Engineer: The target is a DUF2288 domain-containing protein from Bacteriovoracales.

Target sequence: MSKELKDKLKEEIDQASWAMLEDHYKRGAVFLVNKVELEDVGVALATDDTQKVKLWLDNEELVKVDEPHQKEWEKTANEKNFKFLIIQPYVLIQLLN

Starting antibody Fv: VH: QVQLQQSGPELVKPGVSVKISCKASGYTFTNYRMYWVKQRPGQGLEWIGWIRPRDGATKYNEKFKGKATLTADTSSSTASMQLSSLTSEDSAVYFCARSMIFNFDYWGQGTSVTVSS VL: DIVLTQSPASLAVSLGQRATISCRASESVNDDGLDSLNWYQQKPGQPPKLLIYRASNLQSGIPARFSGSGSRTDFTLTINPVEADDVATYYCQQSNDWSATFGSGTKLEIK

Structure prediction before any mutation:
């Protein structure tokens, strides 16, 4: 039985520091995922599930990373505080618990 | 300014081995799989295998098991491929390519390997 | 193993006209709603360059005259209008479970 797309994307999740994400932030590509599983957002983006993405944007489960985030996270720029998943052209991040 | 810089052309005799390098810059090397692709003159593209630099995991096209060996050195951000027991069938251009989710957005310039008779 | 068959093998198109290149997969490439079918341009002496990813998404820096469409087994790359810089060989590519399969290629020429 082949793996589901969600499980394949979960294999690609890795940890990152803010310093590793900064170039993606500068191009406006970084989105913060709050409580939803990172790979579920990944599947929705990869399959163009615009209804799920709109719902998450509207309820702030998915938030474009902006200057207040950047200012806070650069204080610990070299610590691996995030897990991340790249879904071209976006980079999804989630704070490590 | 992602760049994949491959080592230079190789002219080698049959039966020897060659090692091709691919130095990555402009991105976090450990965040992406690196694929290797073969292209014989006048022919299409054929994947050889990939390596995941963060843990050294590999997968090979069955056709290339025993022919190709993939390694990665995270301290130098360099992926390498060794081709063993070379024959004329191994004469080709070899590319490294950075993998996104199921596609390749950046490619090395290619390394020509010529196996002389 | 999925086999990708491109047609035509070669194509001659007048400047300013539409070029249409087909890629057919031997079985569906759809994976839980994802059609991971990509298109590349390759000029002699150069590596392939990504044009289209996930069937229809235009890669950053690629002109909008390139477009992709299709799903499951039948995919199309469209170049409209064709310009002189488009003389190249075009490949489709699919990856299932981290393998990679390339189409046989379509050579585009200006007539």

Analyst: All structures and binding outcomes here are computed rather than measured.

Engineer: Numbering each chain sequentially, the first mutant has glycine in place of heavy Met100 and methionine in place of light Arg54. What do the originals touch, and what happens?

Analyst: Met100 rests against target Gln88, while Arg54 lies on target Ala46 and hydrogen-bonds to the Gln88 backbone. Predicted affinity falls sharply, and the model cannot place the mutant reliably. Losing two holds on Gln88 may be why.

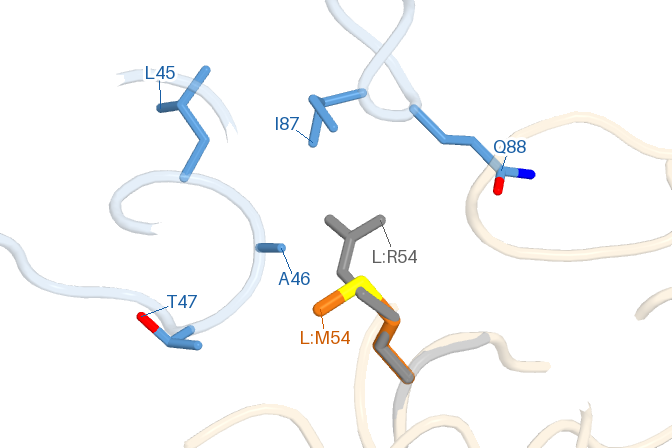
Methionine (orange) in place of light Arg54 (gray), overlaid on the parent's pose, with target residues including Ala46 and Gln88 in blue. The close-ups each come from a single predicted structure, whose polar contacts are dashed; the description keeps to bonds found in a majority of the models.

Engineer: What about phenylalanine in place of light Asp31 and tyrosine in place of light Leu34?

Analyst: Asp31 forms a salt bridge with target Lys8, and Leu34 contacts target Leu5 and Ala46. The pair is predicted to be very damaging, leaving no dependable pose. Phenylalanine cannot pair with a charge, and tyrosine may be too bulky.

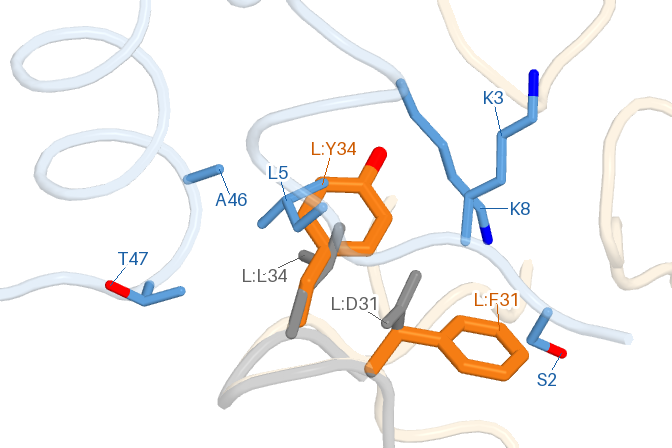
Phenylalanine in place of light Asp31 and tyrosine in place of light Leu34, with target Leu5, Lys8 and Ala46.

Engineer: Next, phenylalanine in place of heavy Tyr32 and alanine in place of light Asp32?

Analyst: Tyr32 leans on target Ile86, and Asp32 touches target Leu5 and hydrogen-bonds to its backbone. By the model, this mutant is far less likely to bind, and its position is uncertain. Both substitutions remove hydrogen-bonding groups, so either could be responsible.

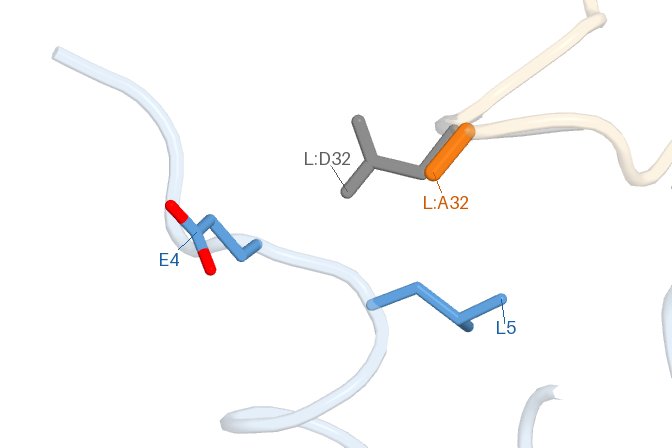
Alanine in place of light Asp32, overlaid on the parent's pose, with target Glu4 and Leu5.

Engineer: And proline in place of heavy Arg33, with leucine in place of light Arg54?

Analyst: Arg33 makes a salt bridge with target Glu12, while light Arg54 holds target Ala46 and the Gln88 backbone. Predicted affinity falls steeply, with no settled pose. Neither replacement can supply arginine's polar contacts, and proline may also distort its loop.

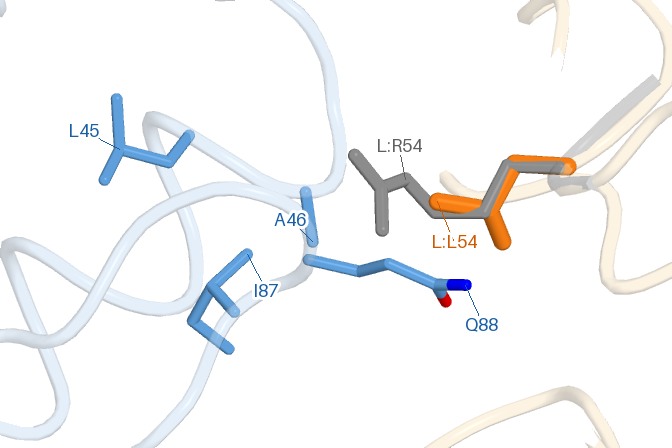
Leucine in place of light Arg54, overlaid on the parent's pose, with target Ala46 and Gln88.

Engineer: How does phenylalanine in place of heavy Asn31 fare alongside phenylalanine in place of light Trp98?

Analyst: Asn31 touches target Phe84. Trp98 lies against target Lys8 and Glu12 and hydrogen-bonds to Glu11. Predicted affinity rises, and this mutant becomes the parent. Heavy Phe31 reaches target Met20 as well as Phe84, although heavy Thr28 loses Met20. Light Phe98 keeps the packing without the hydrogen bond. Covering a hydrophobic patch with a ring plausibly helps, but the two substitutions share the credit.

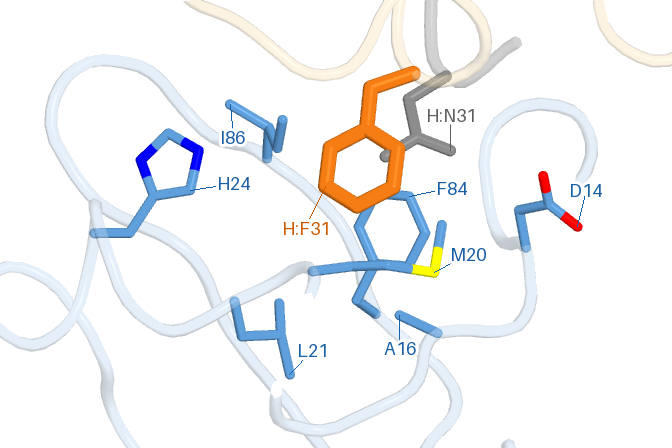
Phenylalanine in place of heavy Asn31, with target Met20, Phe84 and their neighbors.

Engineer: Suppose we have aspartate in place of heavy Phe31 and leucine in place of heavy Arg52?

Analyst: Phe31 covers target Met20 and Phe84, whereas Arg52 only grazes target Glu11. The model rates this mutant much less likely to bind and finds no convincing pose. A charge probably suits the hydrophobic patch poorly, and leucine removes a positive charge near acidic target residues.

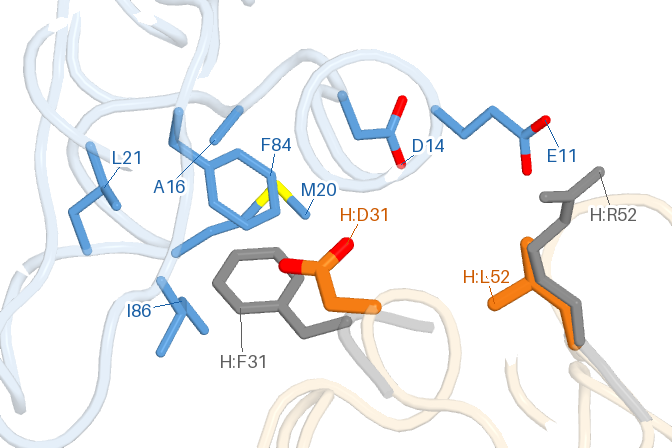
Aspartate in place of heavy Phe31 and leucine in place of heavy Arg52, overlaid on the parent's pose, with target Glu11, Met20 and Phe84.

Engineer: What of leucine in place of heavy Thr30 and leucine in place of light Tyr53?

Analyst: Thr30 brushes target Asp14, and Tyr53, a framework residue, sits against target Gln88. Together the substitutions are predicted to be severely damaging, and the pose becomes unreliable. The flat ring may matter, but these modest contacts hardly explain so large a loss.

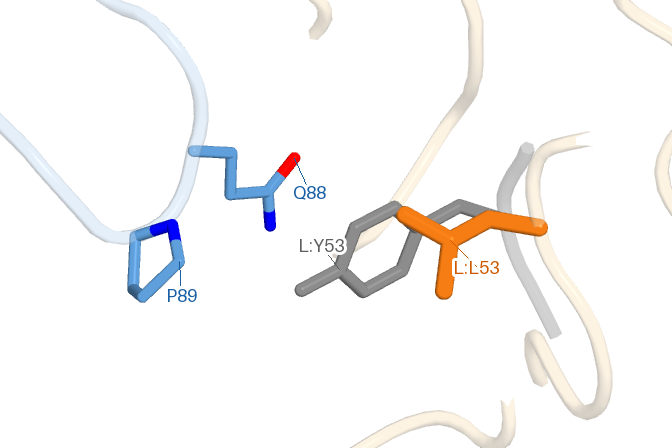
Leucine in place of light Tyr53, with target Gln88 and Pro89.

Engineer: Take tyrosine in place of heavy Arg54 and isoleucine in place of light Gly33.

Analyst: Heavy Arg54 lies against target Asp14, forms a salt bridge with it and hydrogen-bonds to the target's Glu11 backbone. Gly33 scarcely meets target Thr47. There is a large fall in predicted affinity, with no trustworthy pose. Tyrosine lacks the charge to pair with Asp14, and isoleucine may strain a loop that relies on glycine.

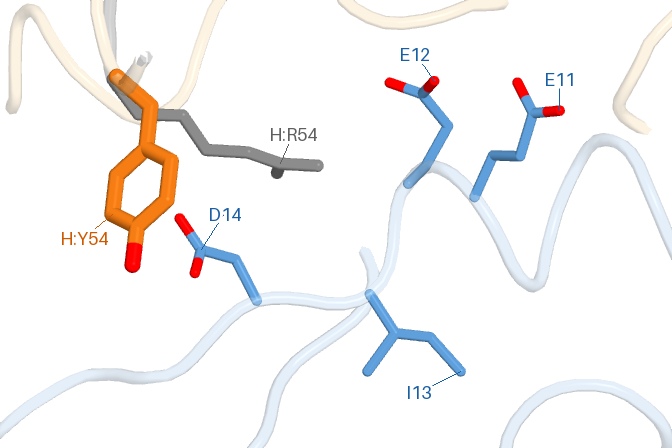
Tyrosine in place of heavy Arg54, overlaid on the parent's pose, with target Glu11 and Asp14.

Engineer: What happens with serine in place of heavy Ala57 and glycine in place of heavy Ser99?

Analyst: Neither original makes lasting contact with the target. The pair is predicted to be advantageous and is carried forward as the parent. Ser57 still makes no steady contact, and Gly99 just skims target Gln88. Elsewhere, the heavy Gly26 backbone bonds to target Arg27, and heavy Thr28 touches target Met20 and bonds to its backbone. Heavy Phe102 loses target Leu5, and light Tyr53 loses Gln88. The benefit seems indirect, perhaps from the loops settling differently.

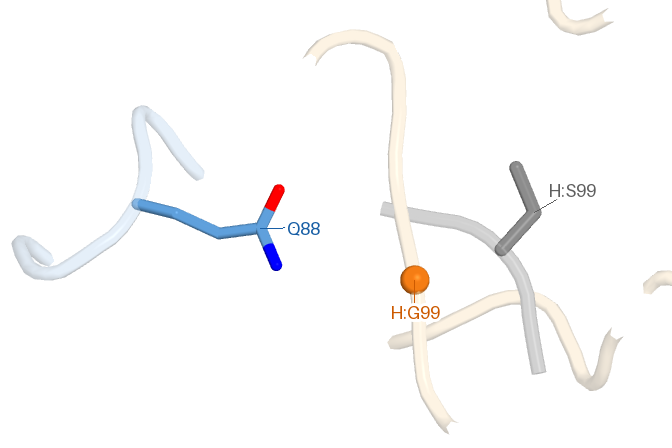
Glycine in place of heavy Ser99, with target Gln88.

Engineer: Then arginine in place of heavy Gly99 and valine in place of heavy Ile101?

Analyst: Both lightly touch target Gln88, and Ile101 also grazes target Leu5 and Leu9. Binding becomes far less likely by the model, which settles on no pose. Position 99 may have room for serine or glycine but not arginine, though the shorter valine could contribute.

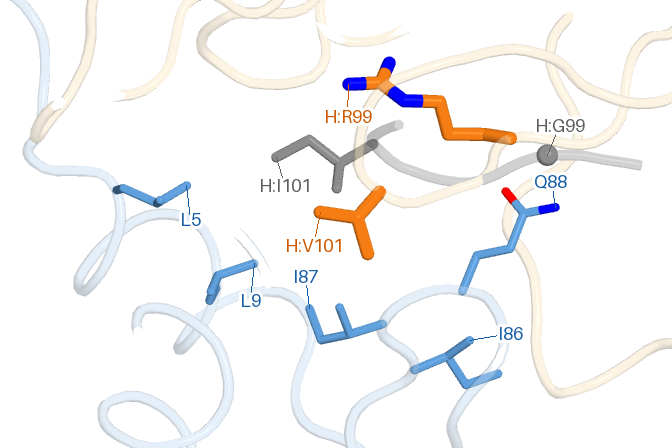
Arginine in place of heavy Gly99 and valine in place of heavy Ile101, with target Leu5, Leu9 and Gln88.

Engineer: How about glutamate in place of light Asp31 and phenylalanine in place of light Asp32?

Analyst: Asp31 pairs with target Lys8. Asp32 touches target Leu5 and bonds to its backbone, but sits near the like charge of target Glu4. Predicted affinity falls a long way, and no clear pose emerges. Glutamate keeps the charge, so its extra length or the loss of Asp32's hydrogen bond may outweigh any relief from repulsion.

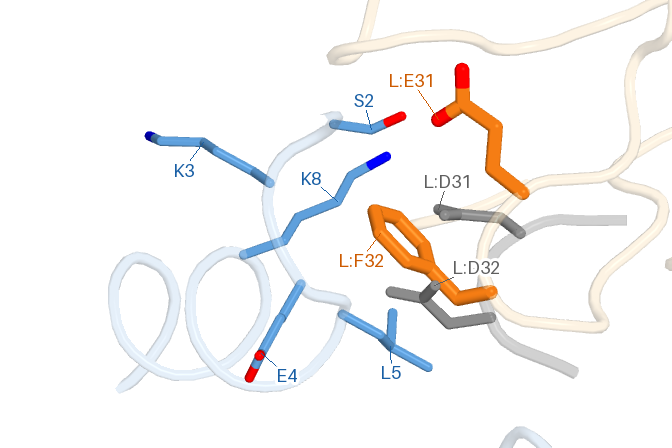
Glutamate in place of light Asp31 and phenylalanine in place of light Asp32, with target Glu4, Leu5 and Lys8.

Engineer: Consider asparagine in place of heavy Phe31 and glutamine in place of heavy Arg54.

Analyst: In this parent, Phe31 contacts target Ala16, Met20, Leu21, His24, Phe84 and Ile86. Arg54 pairs with target Asp14 and bonds to the backbone of Glu11 and Glu12. The combination is predicted to be highly damaging. Asn31 retains only Phe84, Gln54 hardly reaches Asp14, and the hydrogen bonds from heavy Gly26 and Thr28 disappear. Two anchors appear to weaken at once.

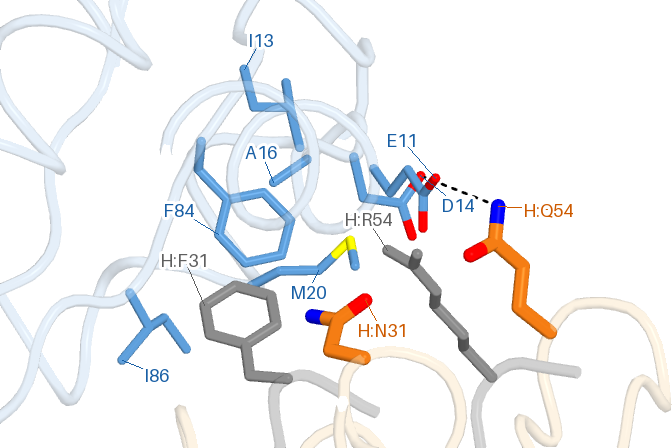
Asparagine in place of heavy Phe31 and glutamine in place of heavy Arg54, with target Glu11, Asp14, Met20 and Phe84.

Engineer: And leucine in place of heavy Phe31, with tyrosine in place of heavy Met100?

Analyst: Phe31 spans that same patch, while Met100 touches target Ile86 and Gln88 and bonds to Gln88 through its own backbone. Predicted affinity falls. Leu31 keeps just Met20 and Phe84. Tyr100 lies on target Phe84 and Ile86 and bonds to the Glu12 backbone, but leaves Gln88. Its new contacts apparently cannot make up for what is lost.

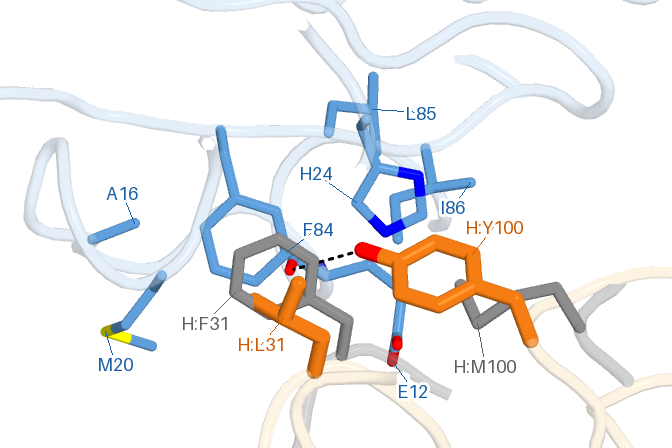
Leucine in place of heavy Phe31 and tyrosine in place of heavy Met100, with target Glu12, Met20, Phe84 and Ile86.

Engineer: What follows from isoleucine in place of heavy Phe31 and methionine in place of light Tyr53?

Analyst: Phe31 fills the patch around target Met20 and Phe84, and Tyr53 now rests on target Pro89. This mutant is much less likely to bind, according to the model. Ile31 holds target His24, Phe84 and Ile86 but misses Ala16, Met20 and Leu21, while Met53 contacts target Gln88 instead of Pro89. Both replacements are hydrophobic, which suggests that ring shape matters at one or both sites.

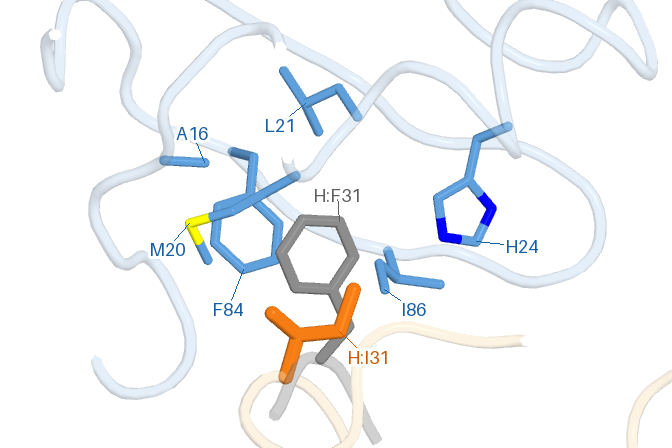
Isoleucine in place of heavy Phe31, with target Met20, His24, Phe84 and Ile86.

Engineer: What about tyrosine in place of heavy Gly26 and serine in place of heavy Phe31?

Analyst: The Gly26 backbone bonds to target Arg27, and Phe31 covers the hydrophobic patch. Predicted affinity falls heavily. Tyr26 finds no steady partner, Ser31 only brushes target Asp14 and Phe84, and heavy Tyr32 loses target His24. Serine is probably too small for the patch, and the whole loop seems to loosen its hold.

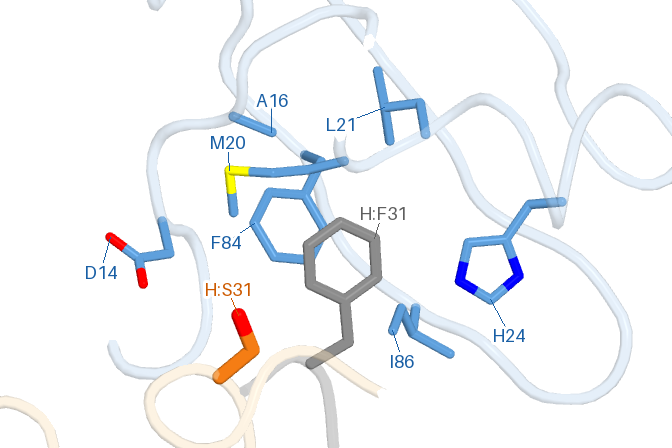
Serine in place of heavy Phe31, with target Asp14, Met20, His24 and Phe84.

Engineer: Now valine in place of light Leu34 and histidine in place of light Asn57?

Analyst: Leu34 touches target Leu5 and Ala46, and Asn57 hydrogen-bonds to target Asp48. By the model this mutant is more likely to bind, so it becomes the parent. Val34 sits against target Ala46 and Thr47, and His57 keeps the Asp48 bond. Heavy Ile101 gains target Lys8, while light Arg54 loses its bond to the Gln88 backbone. A compact residue may fit position 34 best, consistent with the tyrosine mutant, though histidine could equally be responsible.

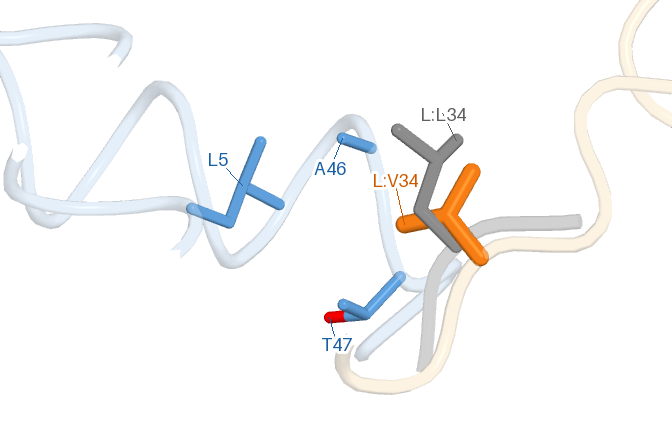
Valine in place of light Leu34, with target Leu5, Ala46 and Thr47.

Engineer: And glutamine in place of heavy Phe31, with asparagine in place of light Phe98?

Analyst: Phe31 contacts target Ala16, Met20, Leu21, His24 and Phe84, and Phe98 lies on target Glu12. The pair is predicted to be damaging. Gln31 still touches Phe84 and hydrogen-bonds to His24 and the Met20 backbone, but Asn98 makes no lasting contact. The new bonds seem a poor trade for the packing of two rings.

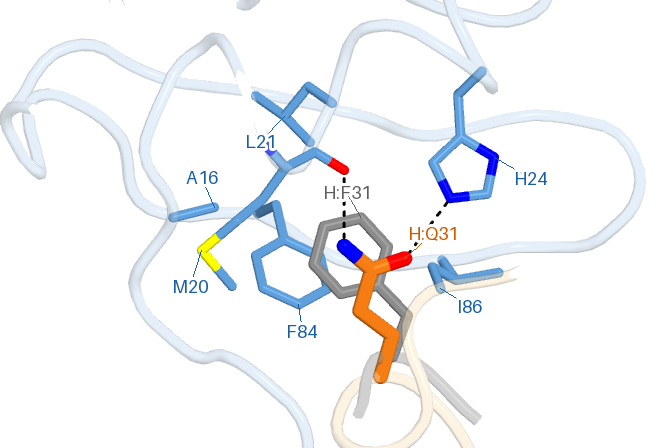
Glutamine in place of heavy Phe31, with target Met20, His24 and Phe84.

Engineer: Which design comes out best, and what does this target want?

Analyst: The best is the parent with heavy Phe31, Ser57 and Gly99 and light Val34, His57 and Phe98. Its predicted affinity is far above the start's, and its interface is modelled with confidence.

Final sequence: VH: QVQLQQSGPELVKPGVSVKISCKASGYTFTFYRMYWVKQRPGQGLEWIGWIRPRDGSTKYNEKFKGKATLTADTSSSTASMQLSSLTSEDSAVYFCARGMIFNFDYWGQGTSVTVSS VL: DIVLTQSPASLAVSLGQRATISCRASESVNDDGVDSLNWYQQKPGQPPKLLIYRASHLQSGIPARFSGSGSRTDFTLTINPVEADDVATYYCQQSNDFSATFGSGTKLEIK

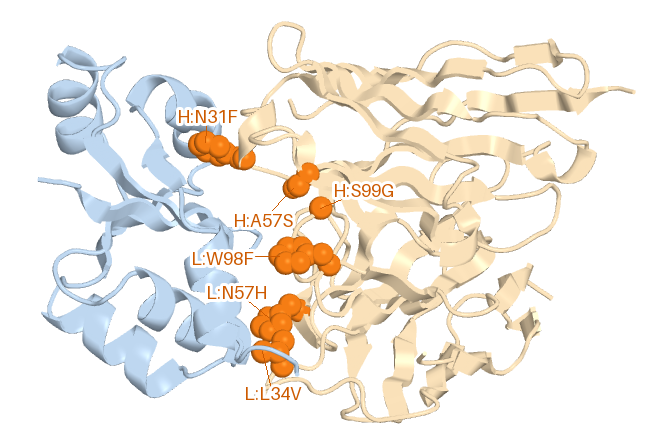
The whole final complex, with the target pale blue, the binder pale orange and side chains that differ from the start as orange spheres.

Analyst: Substitutions always came in pairs, so each position's preference is an inference. The predictions favor phenylalanine at heavy 31, covering the target's hydrophobic patch around Met20 and Phe84, with heavy Tyr32 beside it. They favor complementary charges: heavy Arg33, Arg52 and Arg54 against target Glu12 and Asp14, light Asp31 against target Lys8, and light Arg54 against target Asp48. Hydrogen bonds run from light Asp32 to the target's Leu5 backbone, light His57 to Asp48, and heavy Asn103 and Asp105 to Gln88, where heavy Met100 also packs. Small residues suit heavy 26 and 99 and light 34, and rings suit light 53 and 98. The predictions argue against removing those charged partners, crowding the small positions, or putting polar or aliphatic side chains at heavy 31.